# Substitutions in a minibinder against phosphinothricin acetyltransferase

The starting design was a helical minibinder of 74 residues, set against a loop-rich surface of bacterial phosphinothricin acetyltransferase.

Target sequence: MEYFIREMEDKDWEDVLKIYKQGIESGISTFRKDLPDQKSWENSHLKICRFVLCNNDGTVVGWAALSPTSSRIDYCGVTEVSIYIDKAHQGKKLGEFLLNKVKEEAEKNGIWTLQSSIFQVNEASIKLHKKCGFREVGYREKISKDRNNIWQNTVLMEYRNKNIY

Starting binder: QRDYRAIARRHGRLGLAYIRLEMIVGARQDAKASGADPAYVESLREEAEELARALSEHGFPEELLEPQREKLRQ

Here is the predicted structure of the unmutated complex.
Amino acid sequence: MEYFIREMEDKDWEDVLKIYKQGIESGISTFRKDLPDQKSWENSHLKICRFVLCNNDGTVVGWAALSPTSSRIDYCGVTEVSIYIDKAHQGKKLGEFLLNKVKEEAEKNGIWTLQSSIFQVNEASIKLHKKCGFREVGYREKISKDRNNIWQNTVLMEYRNKNIY
Amino acid sequence: QRDYRAIARRHGRLGLAYIRLEMIVGARQDAKASGADPAYVESLREEAEELARALSEHGFPEELLEPQREKLRQ
Repeated sequence: MEYFIREMEDKDWEDVLKIYKQGIESGISTFRKDLPDQKSWENSHLKICRFVLCNNDGTVVGWAALSPTSSRIDYCGVTEVSIYIDKAHQGKKLGEFLLNKVKEEAEKNGIWTLQSSIFQVNEASIKLHKKCGFREVGYREKISKDRNNIWQNTVLMEYRNKNIY
Repeated sequence: QRDYRAIARRHGRLGLAYIRLEMIVGARQDAKASGADPAYVESLREEAEELARALSEHGFPEELLEPQREKLRQ
């Protein structure tokens, strides 16, 4: 196998940040304009279901993590997924590989819903999520300005795990 | 080192809520240490206390909750 997935470790932060910067600079992956510091990132993502995607030599080429959507106990199993693949490794179905791993681990931990808020213009990400069983719930018209000061529509996509009721 | 997977699997959805509680408490500690707006720090305290109360009402172990409450008092 040319690639493998492992749990994210503190040592991965520089690689996670490098890949995150690519997504921010793309202008179609996030409203975020600046990179977070490590503590800010750690405080906004669940301590479980954190993965890095590695090539054969152990180089990190992607990452995924979950964020809570609410502090209400009723929504404790409803999360948002973030997934980023190094641009140099595009076109190899690695996002699908990584997102399916997140789905599997989320299920083992009782998380019943994964959500993703995706720029409508980010057709590749929407297609990836659909392929991984997410449904399009709806879109939000010009909900915020991106880093280029352009109002963006976002599409809410959601994977409801059928094994957790 | 805390095994968050074990907590989630052992306590079901209450374990997920506990992980969220720890995140809010940690965020408050970091915001306070960095000199963030006291109103924001207080909003995190209130959010964490409400979740801890809900966990207690659902029967989540008090021995796991009390260390988080201790941190909120600081």

All structures and binding outcomes described here were computational estimates, and none was measured.

The binder's first helix formed salt bridges with target Glu7 and Glu105. Its second helix ran across the site, from target Cys76 and Ile111 past Pro68 to Asn43 and Lys39. Its third helix gathered four side chains around target Ile73. This design served as the first running best.

## R20E, M23L and L55Y

Binder Arg20 and Met23 both rested on target Pro68, with Met23 also reaching target Ser44, His45 and Leu46. Binder Leu55 touched target Ile73. With these substitutions included, the binder was predicted to fall far short of the running best. No reliable placement emerged, so the loss could not be traced to any one change.

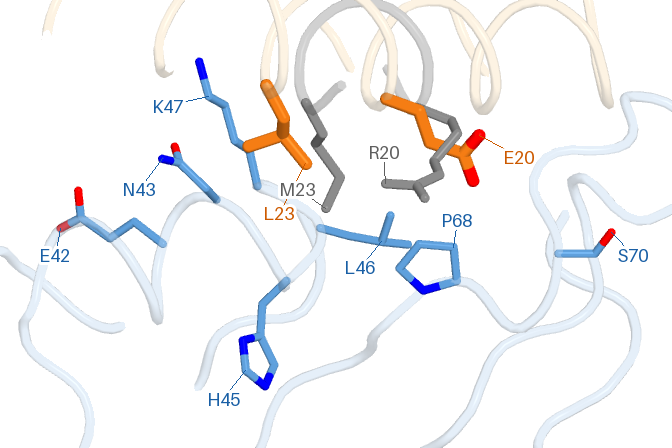
M23L and R20E near target His45, Leu46 and Pro68, with old side chains in gray, new ones in orange and target residues in blue. Dashes in these pictures mark polar contacts in a single prediction; the text goes by what most predictions agree on, which may be fewer bonds.

## D3N, R13P and I19E

Binder Asp3 had no lasting partner, while Arg13 and Ile19 touched target Cys76 and Ile48, respectively. The predicted outcome was a large loss of affinity. The bound arrangement was uncertain. Placing a charge beside the nonpolar Ile48 may have been costly, but that change was not isolated.

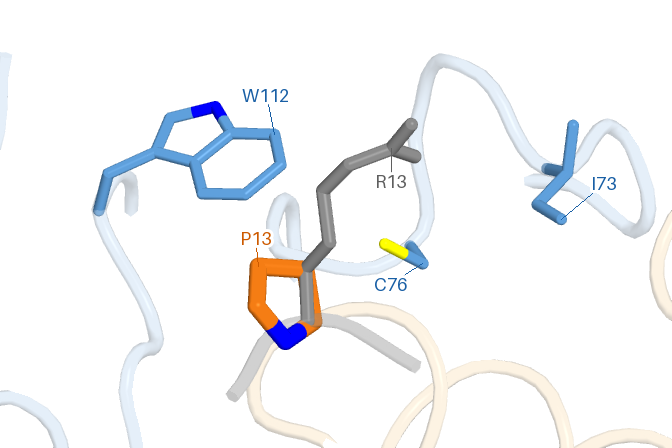
R13P with target Ile73, Cys76 and Trp112.

## I19D and R20Y

Binder Ile19 lay against target Ile48, and binder Arg20 against target Pro68. In this variant, computed affinity decreased sharply relative to the running best. Tyr20 kept the proline contact, but Asp19 left Ile48 for target Leu46 and Lys47, hydrogen bonding to the latter's backbone. Contacts also disappeared on all three binder helices. One hydrogen bond may have been poor compensation for stripping water from a carboxylate, although the tyrosine could share responsibility.

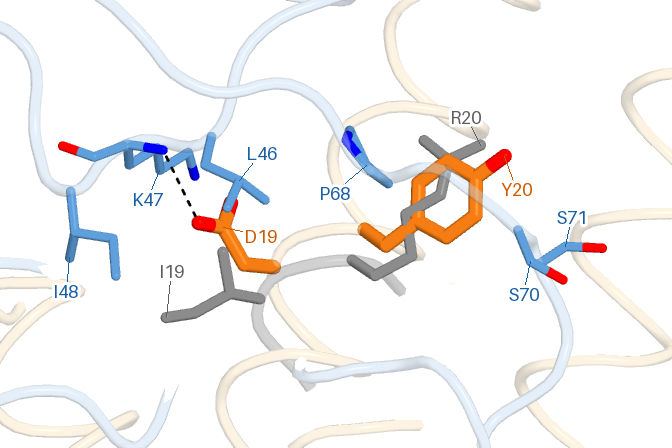
I19D and R20Y with target Leu46, Lys47, Ile48 and Pro68.

## R13Y and A17F

Binder Arg13 and Ala17 met target Cys76 and Ile73, respectively. When both became aromatic, binding was expected to weaken greatly. The variant found no convincing position, perhaps because a phenyl ring could not fit where alanine's methyl group had sat.

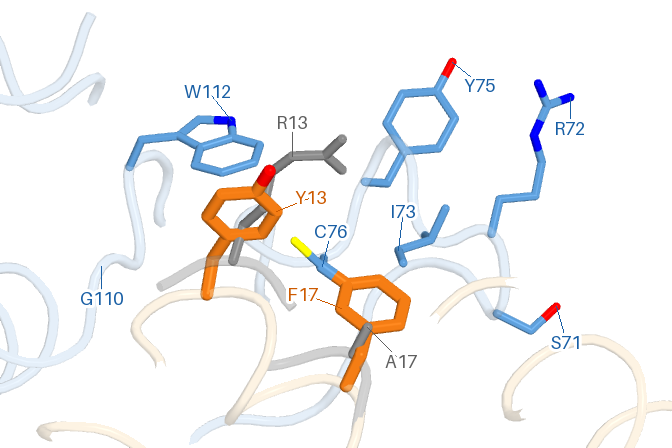
R13Y and A17F with target Ile73, Cys76 and Trp112.

## L16M

Binder Leu16 nestled against target Cys76 and Ile111. Once L16M was in the sequence, predicted affinity was lower. Methionine kept both partners and added target Leu46 and Ile48, while binder Arg9 came near the like charge of target Lys108. Branched leucine may have fitted this patch better than a flexible chain that reached more neighbors.

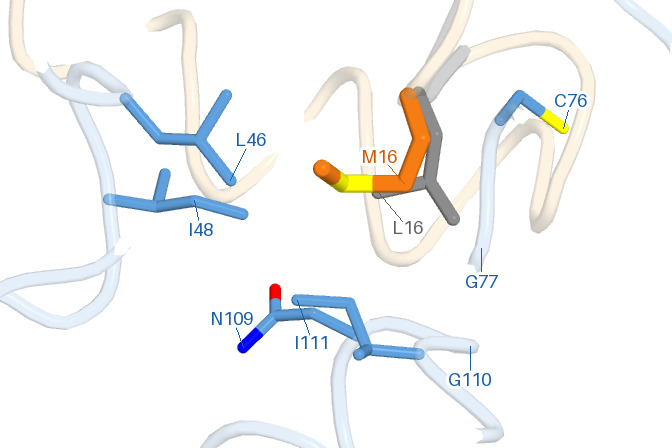
L16M with target Leu46, Ile48, Cys76 and Ile111.

## R9M and L16F

Binder Arg9 paired with target Glu105 and hydrogen bonded to the backbone of target Lys108; binder Leu16 touched target Cys76 and Ile111. With both replaced, the binder was predicted to underperform the running best by a wide margin. No dependable complex was obtained. Removal of the salt bridge and crowding by the ring were both plausible causes.

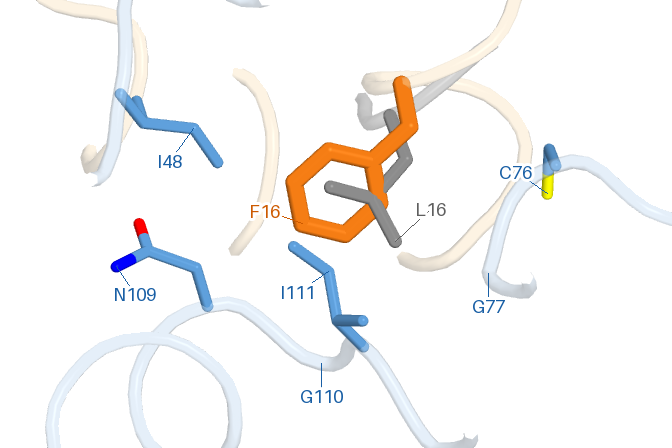
L16F with target Ile48, Cys76 and Ile111.

## A27L

Binder Ala27 sat against target Asn43. For A27L, the prediction was a loss of affinity. Leucine touched the same residue, and binder Arg20 gained a hydrogen bond to the backbone of target Ser70. These contacts did not explain the decline.

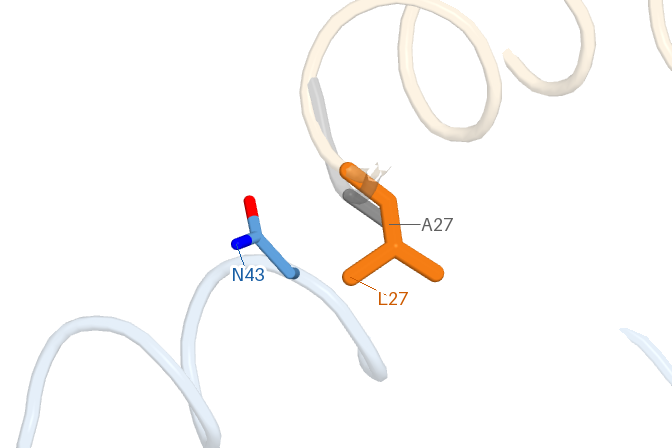
A27L beside target Asn43.

## L55F

Binder Leu55 belonged to the cluster around target Ile73. In the L55F variant, modelled affinity fell far below that of the running best. Phenylalanine made no lasting target contact, and binder Leu51 and His58 also lost Ile73. The rigid ring probably disturbed the packing of the whole cluster.

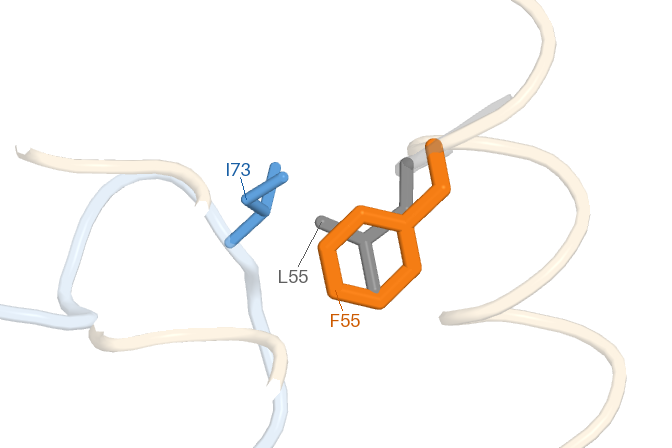
L55F beside target Ile73.

## R20M

Binder Arg20 leaned on target Pro68 without forming a salt bridge across the interface. When R20M was applied, binding was expected to strengthen, and the variant became the running best. Methionine retained Pro68 and added target Ser71 and Cys76. A slender, uncharged chain apparently suited this neutral patch, where arginine's charge had no counterpart.

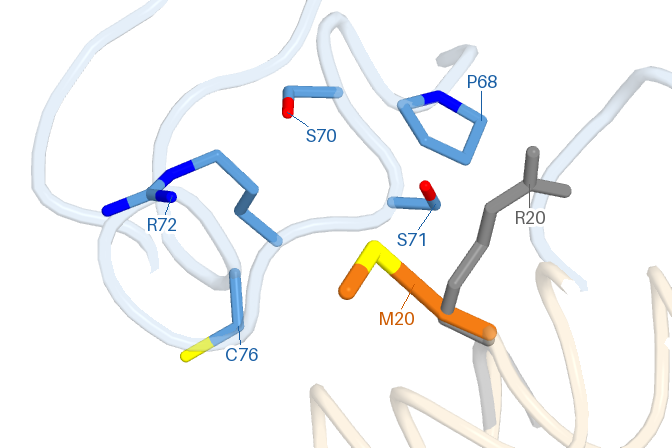
R20M with target Pro68, Ser71 and Cys76.

## R5K and S34K

In the new running best, binder Arg5 paired with target Glu7, and binder Ser34 had no regular partner. Once both were lysines, computed affinity was higher, and the pair was carried forward. Lys5 formed salt bridges with target Glu7 and Glu105, and Lys34 with target Asp37. Binder Gly26 gained a backbone hydrogen bond to target Asn43. Binder Asp30, however, lost its hydrogen bond to Asn43 and its salt bridge to target Lys39, and lay near the like-charged Asp37. The new pairings seemingly outweighed these costs, though neither lysine was tested alone.

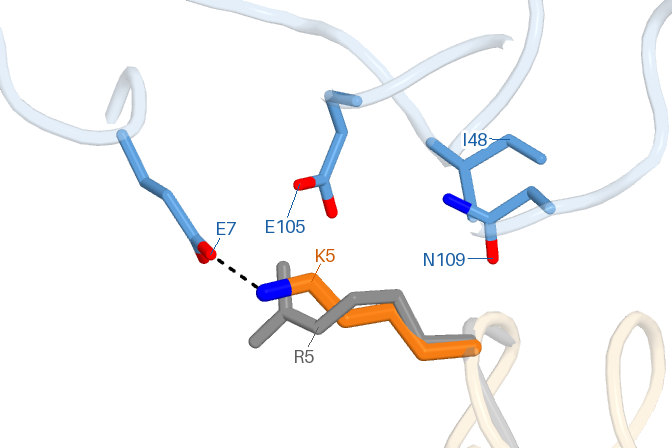
R5K with target Glu7 and Glu105.

## A8V, M23N and H58R

Binder Ala8 and His58 touched target Asn109 and Ile73, respectively, while binder Met23 covered target Ser44 to Leu46 and Pro68. With all three substitutions included, the variant was predicted to outbind the running best, and took its place. Val8 and Arg58 kept the earlier partners, while Asn23 hydrogen bonded to the backbones of target Asn43 and His45. Binder Ile19 added target Leu46 and Lys47, and binder Arg13 shifted from target Cys76 to Trp112. An amide satisfying exposed backbone groups offered a likely explanation, but the gain belonged to the three together.

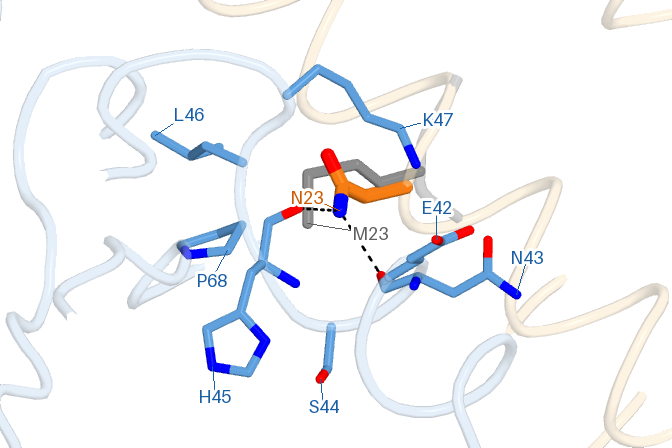
M23N with target Asn43, Ser44, His45 and Pro68.

## K5R, L16K and I19L

Binder Lys5 paired with target Glu7, Leu16 touched target Cys76 and Ile111, and Ile19 spanned target Leu46 to Ile48. The predicted result was a loss of affinity. Arg5 preserved the salt bridge, but Leu19 lost Leu46, and Lys16 exchanged Ile111 for target Gly110 and a hydrogen bond to the backbone of target Asn109. Poorer nonpolar packing was the probable cost.

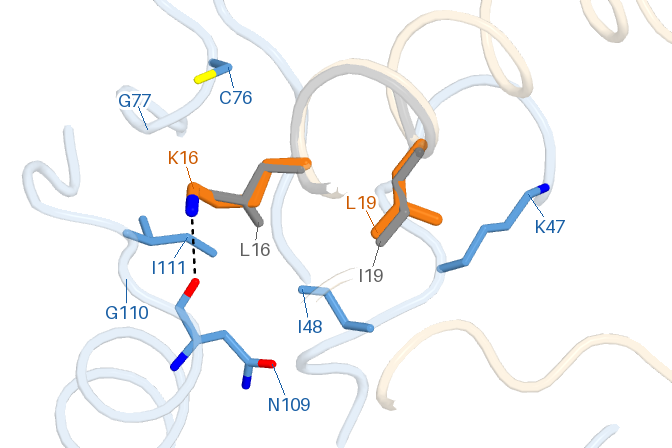
L16K and I19L with target Ile48, Cys76, Asn109 and Ile111.

## A27H

Binder Ala27 now only grazed target Asn43. In the A27H variant, computed affinity roughly matched the running best, which was retained. Histidine also merely brushed Asn43, suggesting that its ring added little to the interface.

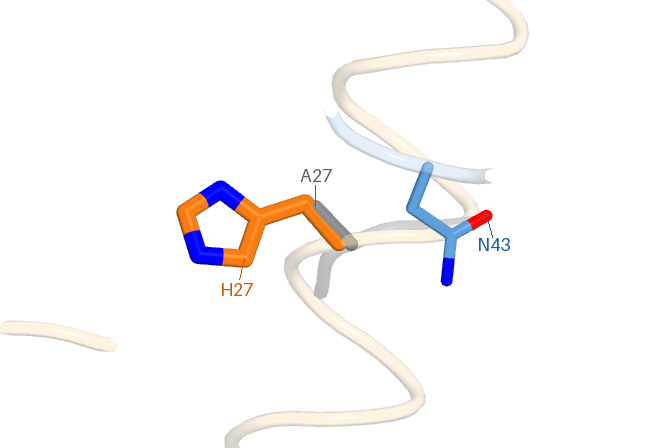
A27H beside target Asn43.

## R13P and Q29E

Binder Arg13 lay on target Trp112, and binder Gln29 made no persistent contact. When these substitutions were applied, binding was expected to remain about the same, and neither was kept. Pro13 lightly touched target Cys76, while Glu29 stayed unengaged. Proline was probably tolerated because it sat near the start of the second helix, where its missing backbone hydrogen matters least. This cast more suspicion on I19E in the earlier proline variant, although the background differed.

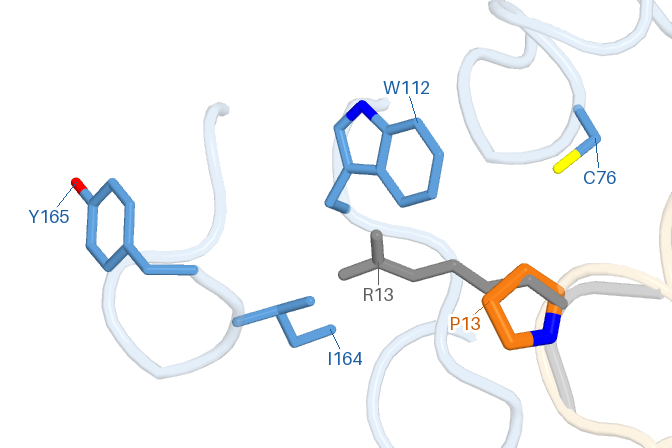
R13P with target Cys76 and Trp112.

## D30Y, A54W and R58V

Binder Asp30 touched target Lys39 close to Asp37, while binder Ala54 and Arg58 met target Ile73. Once all three were replaced, predicted affinity was lower. Tyr30 hydrogen bonded to Asp37 and Trp54 reached Ile73, but binder Val58 and Leu55 no longer held that isoleucine. Disruption of the cluster may have outweighed any relief of charge repulsion.

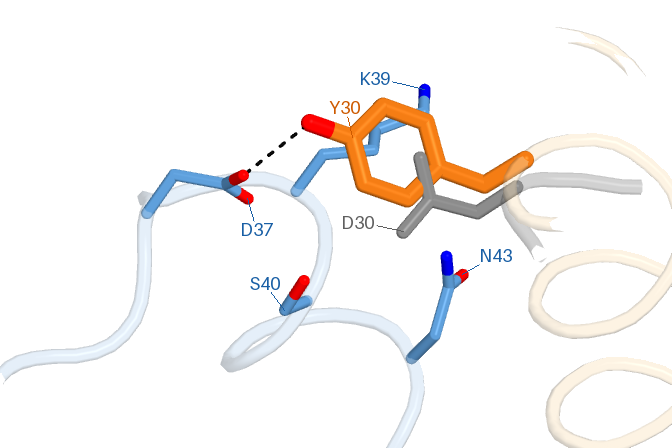
D30Y with target Asp37, Lys39 and Ser40.

## A27S

Binder Ala27 still made only marginal contact with target Asn43. With A27S included, the binder was predicted to track the running best closely, and alanine stayed. Serine hydrogen bonded to the Asn43 backbone, perhaps merely replacing an equivalent bond to water.

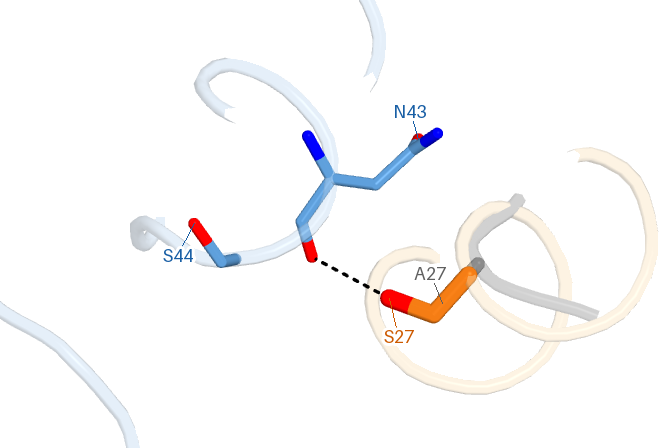
A27S with target Asn43 and Ser44.

## A17S, A54L and L55E

Binder Ala17, Ala54 and Leu55 all bordered target Ile73. The predicted outcome was essentially no change in affinity, and the running best stood. Ser17 and Leu54 maintained the contact, while Glu55 scarcely reached it. Flexible glutamate may have turned toward solvent more easily than an aromatic ring, or Leu54 may have compensated.

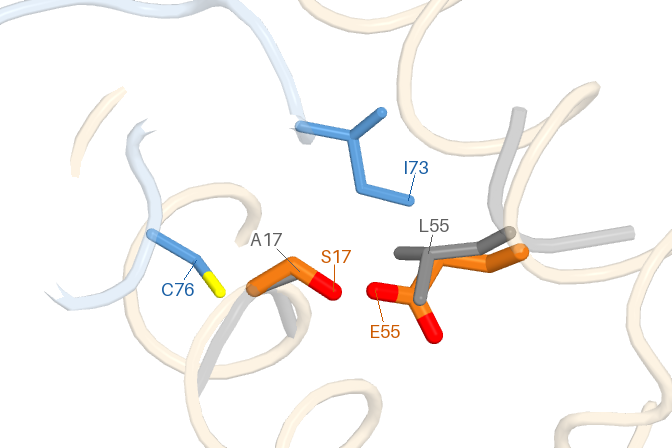
A17S and L55E with target Ile73 and Cys76.

## The final design and the target's preferences

The best design overall carried R5K, A8V, R20M, M23N, S34K and H58R. Its interface was modelled with confidence, and it was predicted to bind far better than the starting design.

Final binder: QRDYKAIVRRHGRLGLAYIMLENIVGARQDAKAKGADPAYVESLREEAEELARALSERGFPEELLEPQREKLRQ

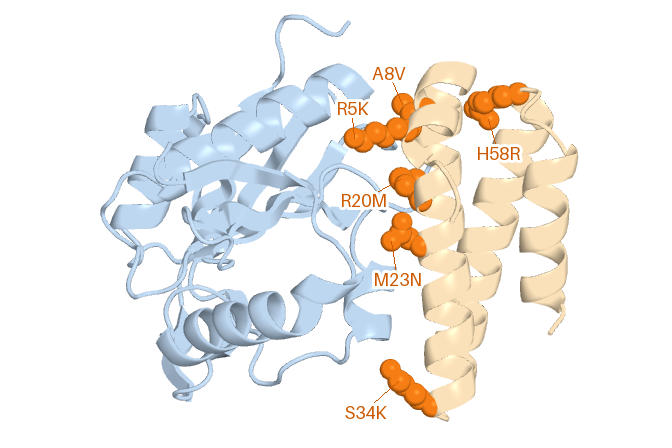
The final complex, with the target in pale blue, the binder in pale orange and side chains that differ from the start as orange spheres.

The predictions favored an uncharged, nonaromatic center on the binder's second helix: leucine at position 16 against target Cys76 and Ile111, isoleucine at 19 against target Leu46 to Ile48, and methionine at 20 against target Pro68, Ser71 and Cys76. Of the retained substitutions, only R20M was shown to help on its own. Around target Ile73, they favored a small residue at binder position 17 and a cluster formed by positions 51, 54, 55 and 58.

Polar groups were favored where they had defined partners: binder Asn23 for the target backbone at Asn43 and His45, and binder lysines at 5 and 34 for target Glu7 and Asp37.

The predictions argued against replacing binder Leu16 or placing an aromatic ring at 55. Less directly, through combined substitutions, they disfavored acids at 19 and aromatic bulk at 17 or 54. Nothing tried at position 27 helped, and an added contact or hydrogen bond did not by itself ensure higher predicted affinity.